# Designing a minibinder against an archaeal dITP/XTP pyrophosphatase

The surface covered by the binder was a mostly helical patch on an archaeal dITP/XTP pyrophosphatase, where aromatic and aliphatic side chains lay between polar loops and a pair of arginines. All structures and effects described here came from computational prediction, and none was confirmed by experiment.

Target sequence: MTQLYFITGNKGKFHEAAEKLRPYGYTVVQNDIGYPEIQAESLTDVVTWAVSDIQKRVNHAFMIEDAGLFIEPLKGFPGVYSKYVFFTIGLSGILRLLRSEENRKAVFRSVYAYSKPGRKTLVVTGECIGTIAKQQRGGHGFGYDPIFIPRNEEKTFGEMSMEEKNQFSHRAKALEKLIAALNKNK

Starting binder, 68 residues: MTDEEVDRLLKKLVQRFPNIKIVPEGDGPSFEPGEAKKFIKEYFTPEELEELEELLAVLEKANKEARR

Predicted structure:
């Protein structure tokens, strides 16, 4: 079993990553040392800047993740601002903005960065296409999960178990790409 | 607060997010809800902050009712 440090204070992200990666022979270790979270034009810029900061304090391999919900009729909002929007206007604010919208298309996007001393940082992206529900449903997961319905499904992420969510999620897809890249470079 | 006022303030708040420019060297927002709200207030006038607080209270009440 290979240890993989995940620098995050988000227990939901940690547990999803741990469950997803266990079959691939990884033991995920949560390390909540904190780091500044900047706002930038893209999720990739956010994680790239964070890696450069963490590298000053950490001498082992680690990964970090940033994600966003991109809603089509809102021109991609909240997008890279998803954390601030969640903690300000919340799910009810998003639903209010969409209450008259017939087009409810959205994409959940996740970007993972993996850093190892002496190696080029790997950056991978995963996406889940779906729609925004008319109301909050489900108590599982975290963040926008109660309002996001993956394409071809009836349940929100909030109505899914972690195992079910990991079959569709943007984070699971990004992690698969990360592991493929890591195994290719062994 | 009327539905029209809520919608107007929501649109106003949404338009302000792209103006947020975070300085990397400082303490950025954490996962704690109060820090995110505190940080975003730097981008609003005092008058706008009164409206924002009222808007957020309305939305918080709606969110609690939806979770029942």
């Amino acid at each position: 079993m290979t240890q993989l440090y995940f620098i995050t204070g988000n227990k939901g992200k940690f547990h999803e990553a741990a469950e997803k990666l266990r079959p691939y022979g990884y033991t995920v270790v949560q390390n909540d040392i904190g780091y500044p979270e900047i706002q930038a034009e893209s999720l990739t810029d956010v994680v790239t800047w964070a890696v450069s900061d963490i590298q000053k304090r950490v001498n082992h391999a680690f990964m970090i993740e940033d994600a966003g919900l991109f809603i089509e009729p809102l021109k991609g909002f909240p997008g890279v601002y998803s954390k601030y929007v969640f903690f300000t206007i919340g799910l009810s604010g998003i639903l209010r903005l969409l209450r008259s919208e017939e087009n409810r298309k959205a994409v959940f996007r996740s970007v993972y960065a993996y850093s190892k001393p002496g190696r080029k940082t790997l950056v991978v992206t995963g996406e889940c296409i779906g729609t925004i529900a008319k109301q909050q449903r489900g108590g599982h997961g975290f963040g926008y999960d109660p309002i996001f319905i993956p394409r071809n499904e009836e349940k929100t992420f909030g109505e899914m178990s972690m195992e079910e969510k990991n079959q569709f999620s943007h984070r699971a897809k990004a992690l698969e790409k990360l592991i493929a890249a890591l195994n290719k470079n062994k | 607060m009327t539905d029209e006022e809520v919608d107007r303030l929501l649109k106003k708040l949404v338009q302000r997010f792209p103006n947020i420019k975070i300085v990397p060297e400082g303490d950025g927002p954490s996962f704690e809800p109060g820090e995110a709200k505190k940080f975003i207030k730097e981008y609003f006038t005092p008058e706008e902050l009164e409206e924002l607080e009222e808007l957020l209270a309305v939305l918080e009440k709606a969110n609690k009712e939806a979770r029942r």

The binder's first helix laid L10, L13, V14 and F17 across a hydrophobic strip that included target F77, V85, I89 and L97, while binder D3 and D7 formed salt bridges at the target's R96/R99 pair. The second helix rested on target Y84, F87 and T88, and the third reached I89, S92, G93 and Q136. Each trial was built on and compared with the baseline, the best design up to that point.

## Trial 1: F17T/P18K/S30L

Judged against the baseline, F17T/P18K/S30L conferred diminished predicted binding. Binder F17 had packed against target F77, Y81, Y84 and V85, whereas P18 only grazed Y81 and S30 had no stable contact. The variant could not be placed reliably. Shrinking the ring to threonine was a plausible cause, though it was not tested alone.

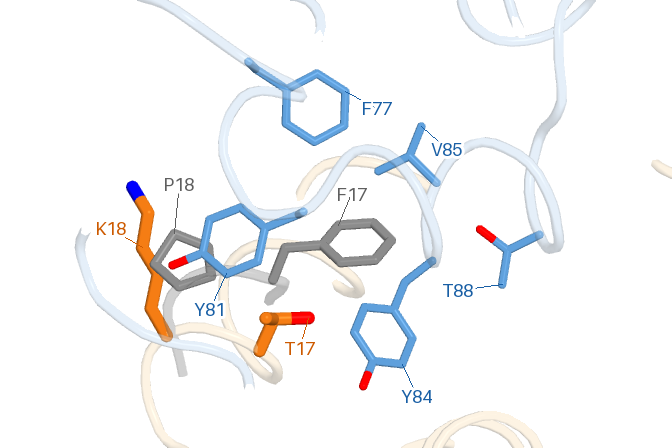
F17T and P18K overlaid on the earlier pose near target F77, Y81, Y84 and V85, with old side chains gray, new ones orange and target residues blue. Here and below, any dashes link polar atoms that lie close in one sampled model; a bond that most other predictions lack is treated as absent in the text.

## Trial 2: P24G

The predicted affinity of the P24G variant came out about even. The loop proline had brushed target W49, and the glycine brushed Y35, P36 and E37 in a shifted pose. Gains elsewhere, including binder F17 against target T88, apparently offset losses such as binder P29 against target Y84.

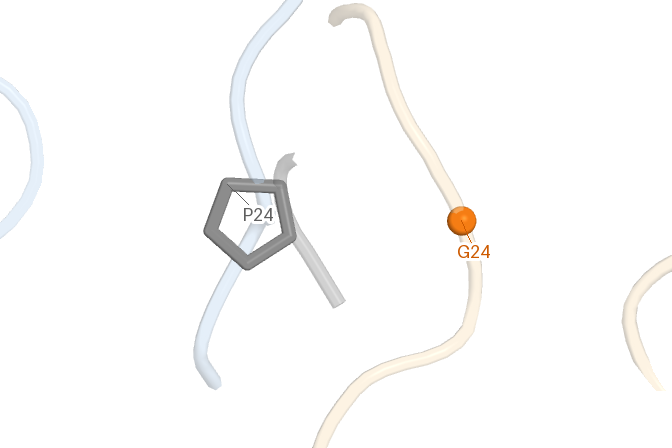
P24G, with the old binder laid onto the new pose and no target residue near enough to draw.

## Trial 3: D3K

The D3K variant lost predicted affinity. Binder D3 had engaged target R96 through a salt bridge, packing and a backbone hydrogen bond. With lysine, no dependable pose emerged, probably because attraction to the arginine had become repulsion.

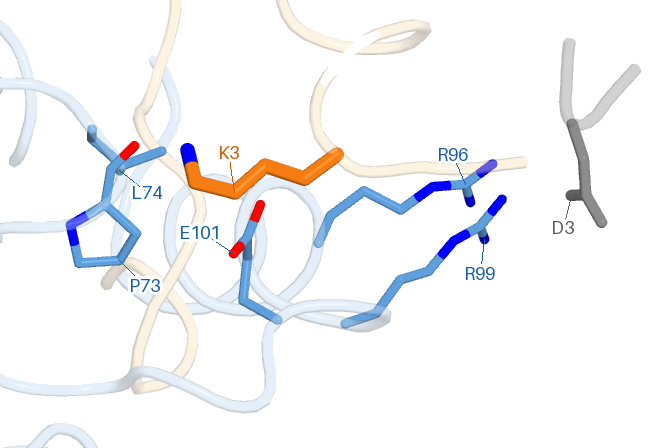
D3K overlaid on the earlier pose beside target R96, R99 and E101.

## Trial 4: F17R/P24I/F31V

With F17R/P24I/F31V, the target was expected to be held more weakly. Binder F17 had filled the aromatic patch, F31 had leaned on target K83, and P24 had hardly touched the target. The new pose was uncertain. A charge among aromatic rings may have been costly, but the smaller side chain at 31 could also have contributed.

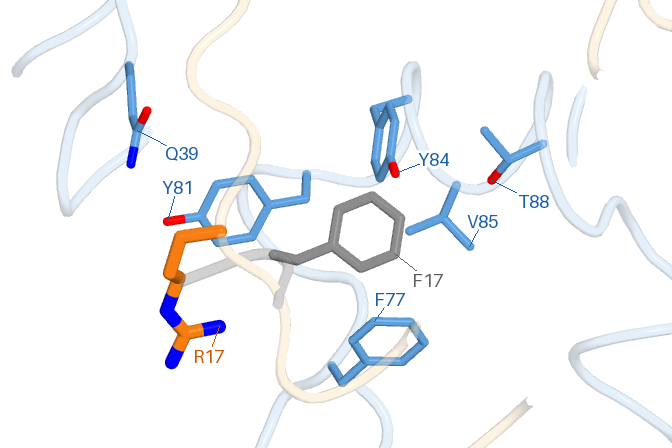
F17R among target F77, Y81, Y84 and V85.

## Trial 5: V14A

Relative to the baseline, V14A conferred weaker modelled binding. Binder V14 had packed against target F77 and L97, and the alanine variant found no convincing placement. Removing two methyl groups probably left this hydrophobic spot underfilled.

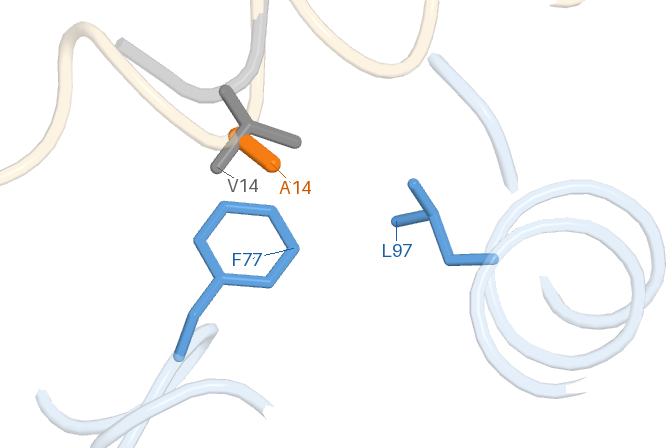
V14A beside target F77 and L97.

## Trial 6: L10P

In predicted affinity, L10P came out behind. Binder L10 had sat against target I89, R96 and L97, and the variant's position was unresolved. Proline lacks both leucine's reach and a backbone amide hydrogen, so it may have disturbed the helix as well as the packing.

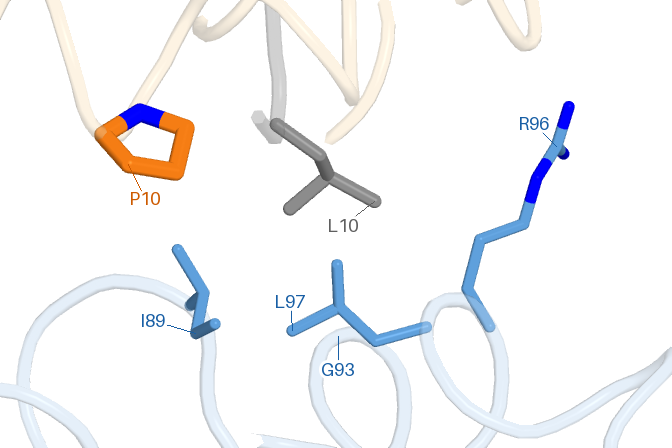
L10P overlaid on the earlier pose near target I89, G93, R96 and L97.

## Trial 7: D3R

The D3R variant lost computed affinity. The substitution removed the acid paired with target R96, and no reliable pose remained. Together with D3K, this suggested that a positive charge was poorly suited to this end of the helix.

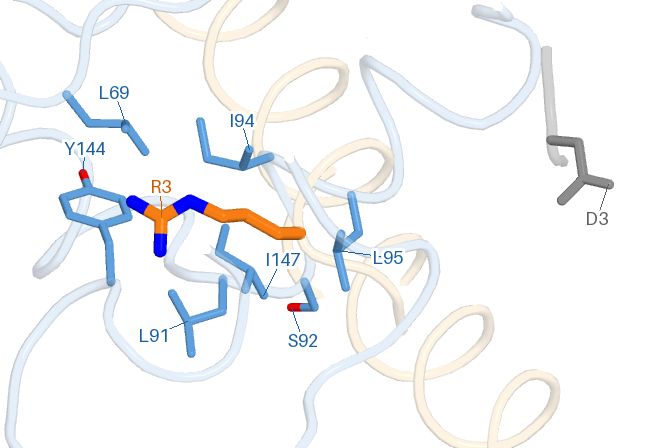
D3R overlaid on the earlier pose, with target L91, S92, I94 and L95 among the residues drawn.

## Trial 8: V14M/L59N

V14M/L59N was predicted to hold the target more weakly. Binder V14 had contacted target F77 and L97, and binder L59 had covered I89 and G93. The variant had no trustworthy pose. Methionine may have fitted poorly where a compact valine had sat, or asparagine may have been too polar for its site.

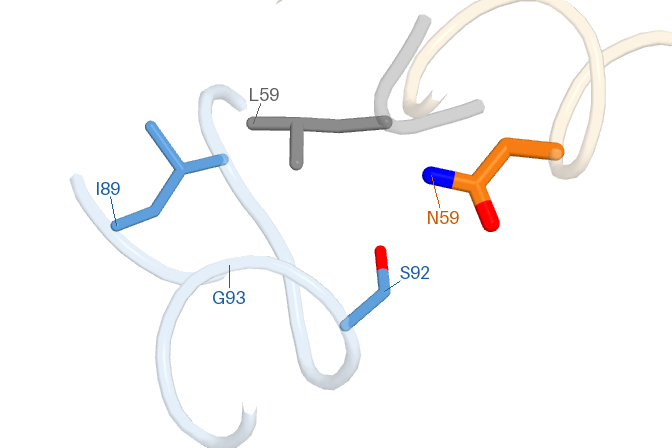
L59N overlaid on the earlier pose near target I89, S92 and G93.

## Trial 9: I40W/L59E

Against the baseline, I40W/L59E conferred reduced predicted binding. Binder I40 had packed on target T88, and L59 on I89 and G93, but the variant could not be positioned with confidence. Crowding by tryptophan and burial of a glutamate were both possible explanations.

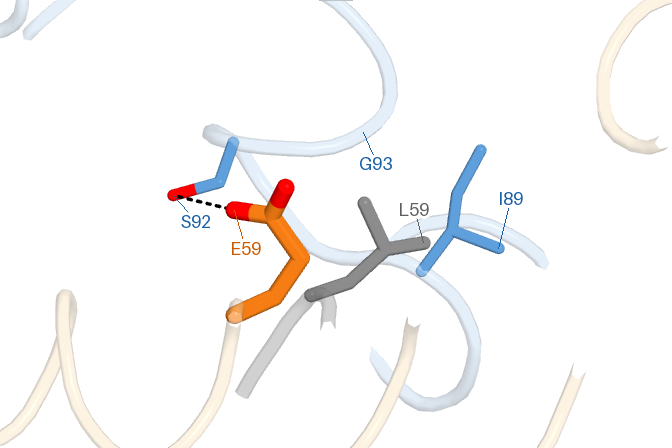
L59E beside target I89, S92 and G93.

## Trial 10: E25N/N63D

The predicted affinity of E25N/N63D came out far ahead. Binder position 25 had no stable contact before or after. Binder N63 had packed on target S92 and hydrogen-bonded to Q136. D63 kept those contacts and added hydrogen bonds to S92 and to the backbone of L91 and S92, while binder P29 left target Y84.

Those target residues lay at the start of a helix, where exposed backbone amides suit a carboxylate. This made N63D the likelier contributor, although it was not isolated. Both substitutions entered the baseline.

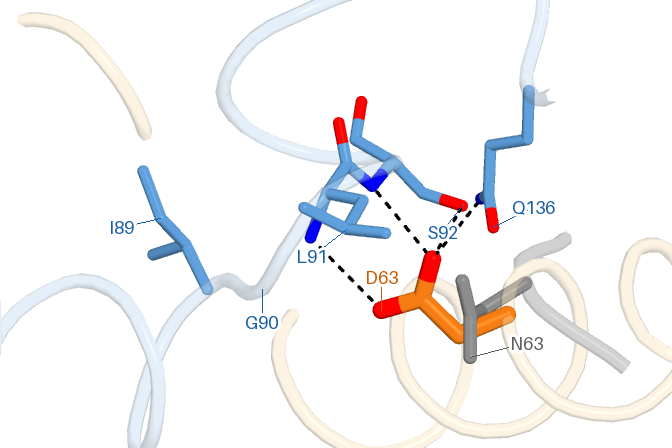
N63D near target L91, S92 and Q136.

## Trial 11: D3W/I22Y/L59H

The D3W/I22Y/L59H variant lost a great deal of predicted affinity. Binder D3 had paired with target R96, I22 had packed along I38, Q39 and A40, and L59 had covered I89, S92 and G93. No credible pose survived replacing all three with rings, and the cost could not be assigned to any one.

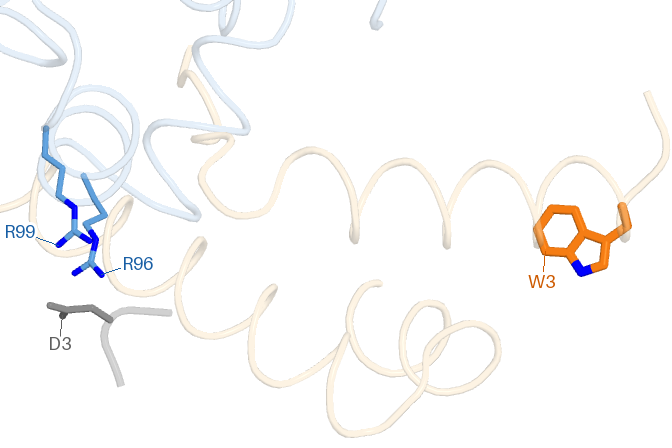
D3W overlaid on the earlier pose beside target R96 and R99.

## Trial 12: D3E/D7N/D27K

With D3E/D7N/D27K, the target was expected to be held about equally tightly. Binder E3 preserved the salt bridge to target R96. N7 traded the aspartate's salt bridges for a hydrogen bond to R96 and packing on R99, and K27 lost a glancing contact with P36. One acid with a polar neighbor seemed sufficient here, perhaps helped by added packing from binder L10 and P29. The baseline was kept.

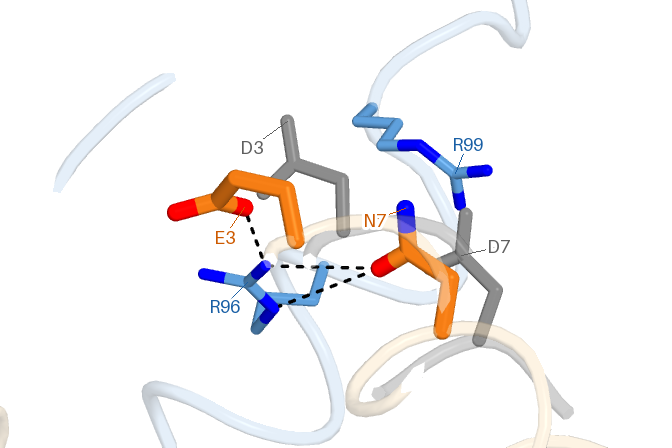
D7N and D3E facing target R96 and R99.

## Trial 13: V14T

Judged against the baseline, V14T conferred greatly diminished predicted binding. Binder T14 still packed on target F77 and L97, although the pose shifted. Threonine resembles valine in shape but replaces a methyl with a hydroxyl, so the likely cost was burying a polar group against a hydrophobic surface.

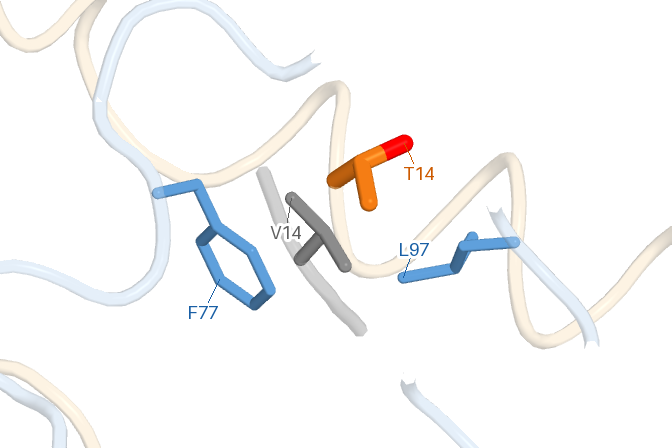
V14T beside target F77 and L97.

## Trial 14: F39H

The modelled affinity of F39H came out ahead. Binder F39 had packed on target Y84, and histidine retained that packing while adding a hydrogen bond to the same residue. A ring with polar atoms apparently suited this tyrosine, even though binder L56 lost contact with target T88. F39H was carried forward.

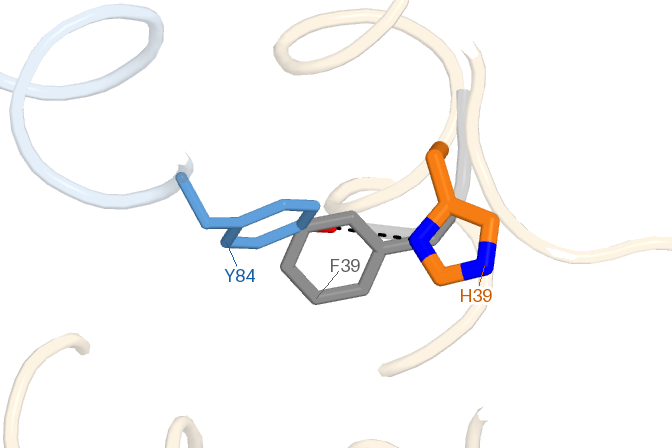
F39H beside target Y84.

## Trial 15: G26A

The G26A variant roughly kept its predicted affinity. Binder G26 had no persistent contact, whereas alanine packed on target E37 and made a backbone hydrogen bond with K83. These new loop contacts brought no clear benefit, and the baseline stood.

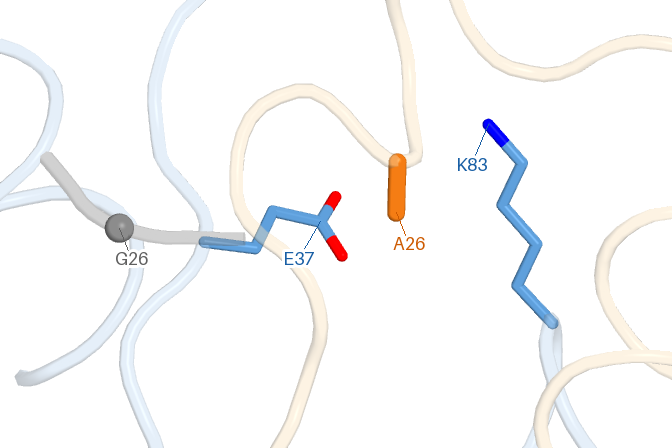
G26A near target E37 and K83, with the old binder laid onto the new pose.

## Trial 16: N19D/G26A/A62E

N19D/G26A/A62E was predicted to hold the target more tightly. Binder positions 19 and 26 had no stable contacts before or after. A62 had only grazed target S92, but E62 formed a salt bridge with R96. A few contacts from binder D3, I22 and F31 were lost.

Since G26A alone had been neutral, the new charge pair was the most plausible explanation, though a role for N19D could not be excluded. All three joined the baseline.

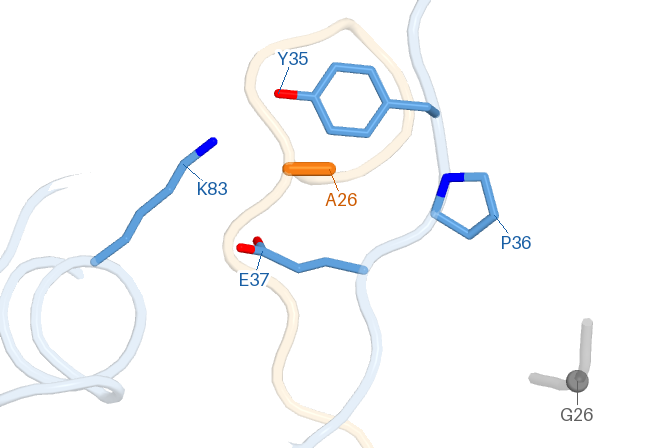
G26A near target Y35, P36, E37 and K83, with the old binder laid onto the new pose.

## Trial 17: L10V/D63R

The L10V/D63R variant lost much of its predicted affinity. Binder V10 still touched target G93 and L97 but no longer reached I89 or R96. R63 had no stable contact, giving up the hydrogen bonds to L91, S92 and Q136. Binder K37 and L59 also lost packing. Either the shorter side chain or the reversed charge could have driven the decline.

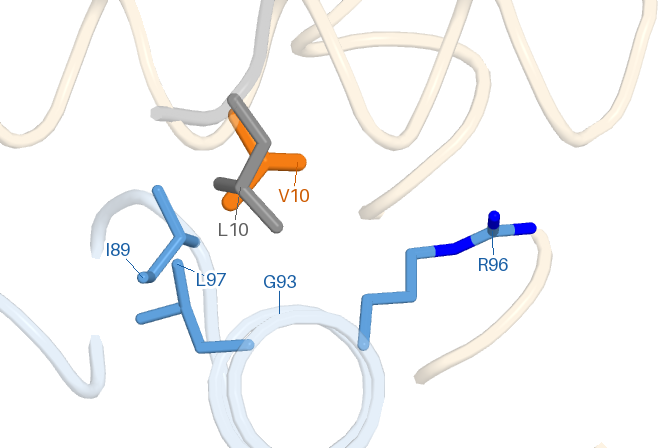
L10V among target I89, G93, R96 and L97.

## Trial 18: R68Q

With R68Q, the target was expected to be held about as tightly as before. Neither side chain at the binder's C-terminus made a lasting contact, which probably explained the indifference. The substitution was not kept.

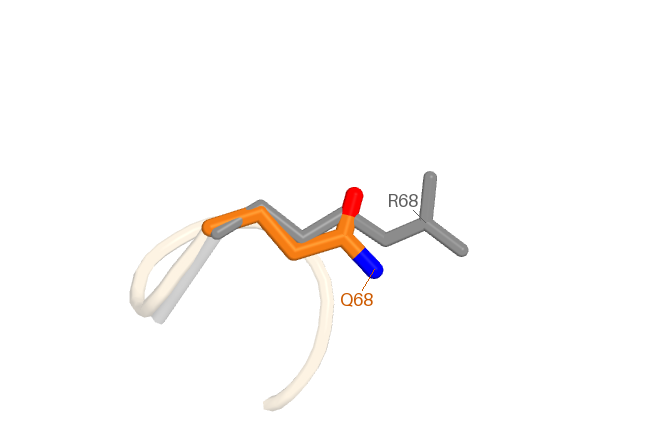
R68Q, with no target residue near enough to draw.

## The final design and what the target favored

The best design came from trial 16 and carried N19D/E25N/G26A/F39H/A62E/N63D. Its predicted binding was far better than that of the starting binder, and its interface was modelled with confidence.

Final sequence: MTDEEVDRLLKKLVQRFPDIKIVPNADGPSFEPGEAKKHIKEYFTPEELEELEELLAVLEKEDKEARR

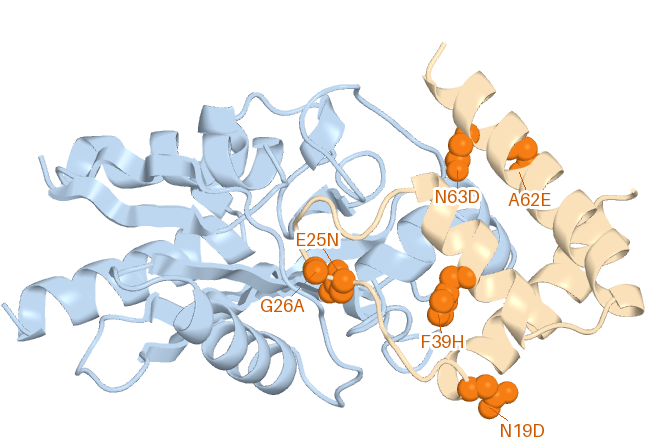
The final complex, with the target pale blue, the binder pale orange and side chains changed from the start as orange spheres.

The predictions favored a hydrophobic center: binder L10 against target I89 and L97, V14 against F77 and L97, F17 against F77, Y84 and V85, and I40 and L59 over T88 and I89. The evidence was clearest at 14, where a smaller or more polar side chain alone was harmful, and at 10, where proline was. Positions 17, 40 and 59 were changed only in combinations, all unfavorable.

Around that center, the predictions favored matched polar partners: acids at binder 3 and 62 facing target R96, aspartate or possibly asparagine at 7, histidine at 39 against Y84, and aspartate at 63 beside L91, S92 and Q136. Binder positions 24, 26 and 68 tolerated single substitutions without clear gain. The changes to avoid were a positive charge at 3 and probably at 63, proline within the first helix at 10, and shrinking the central hydrophobic side chains or making them polar.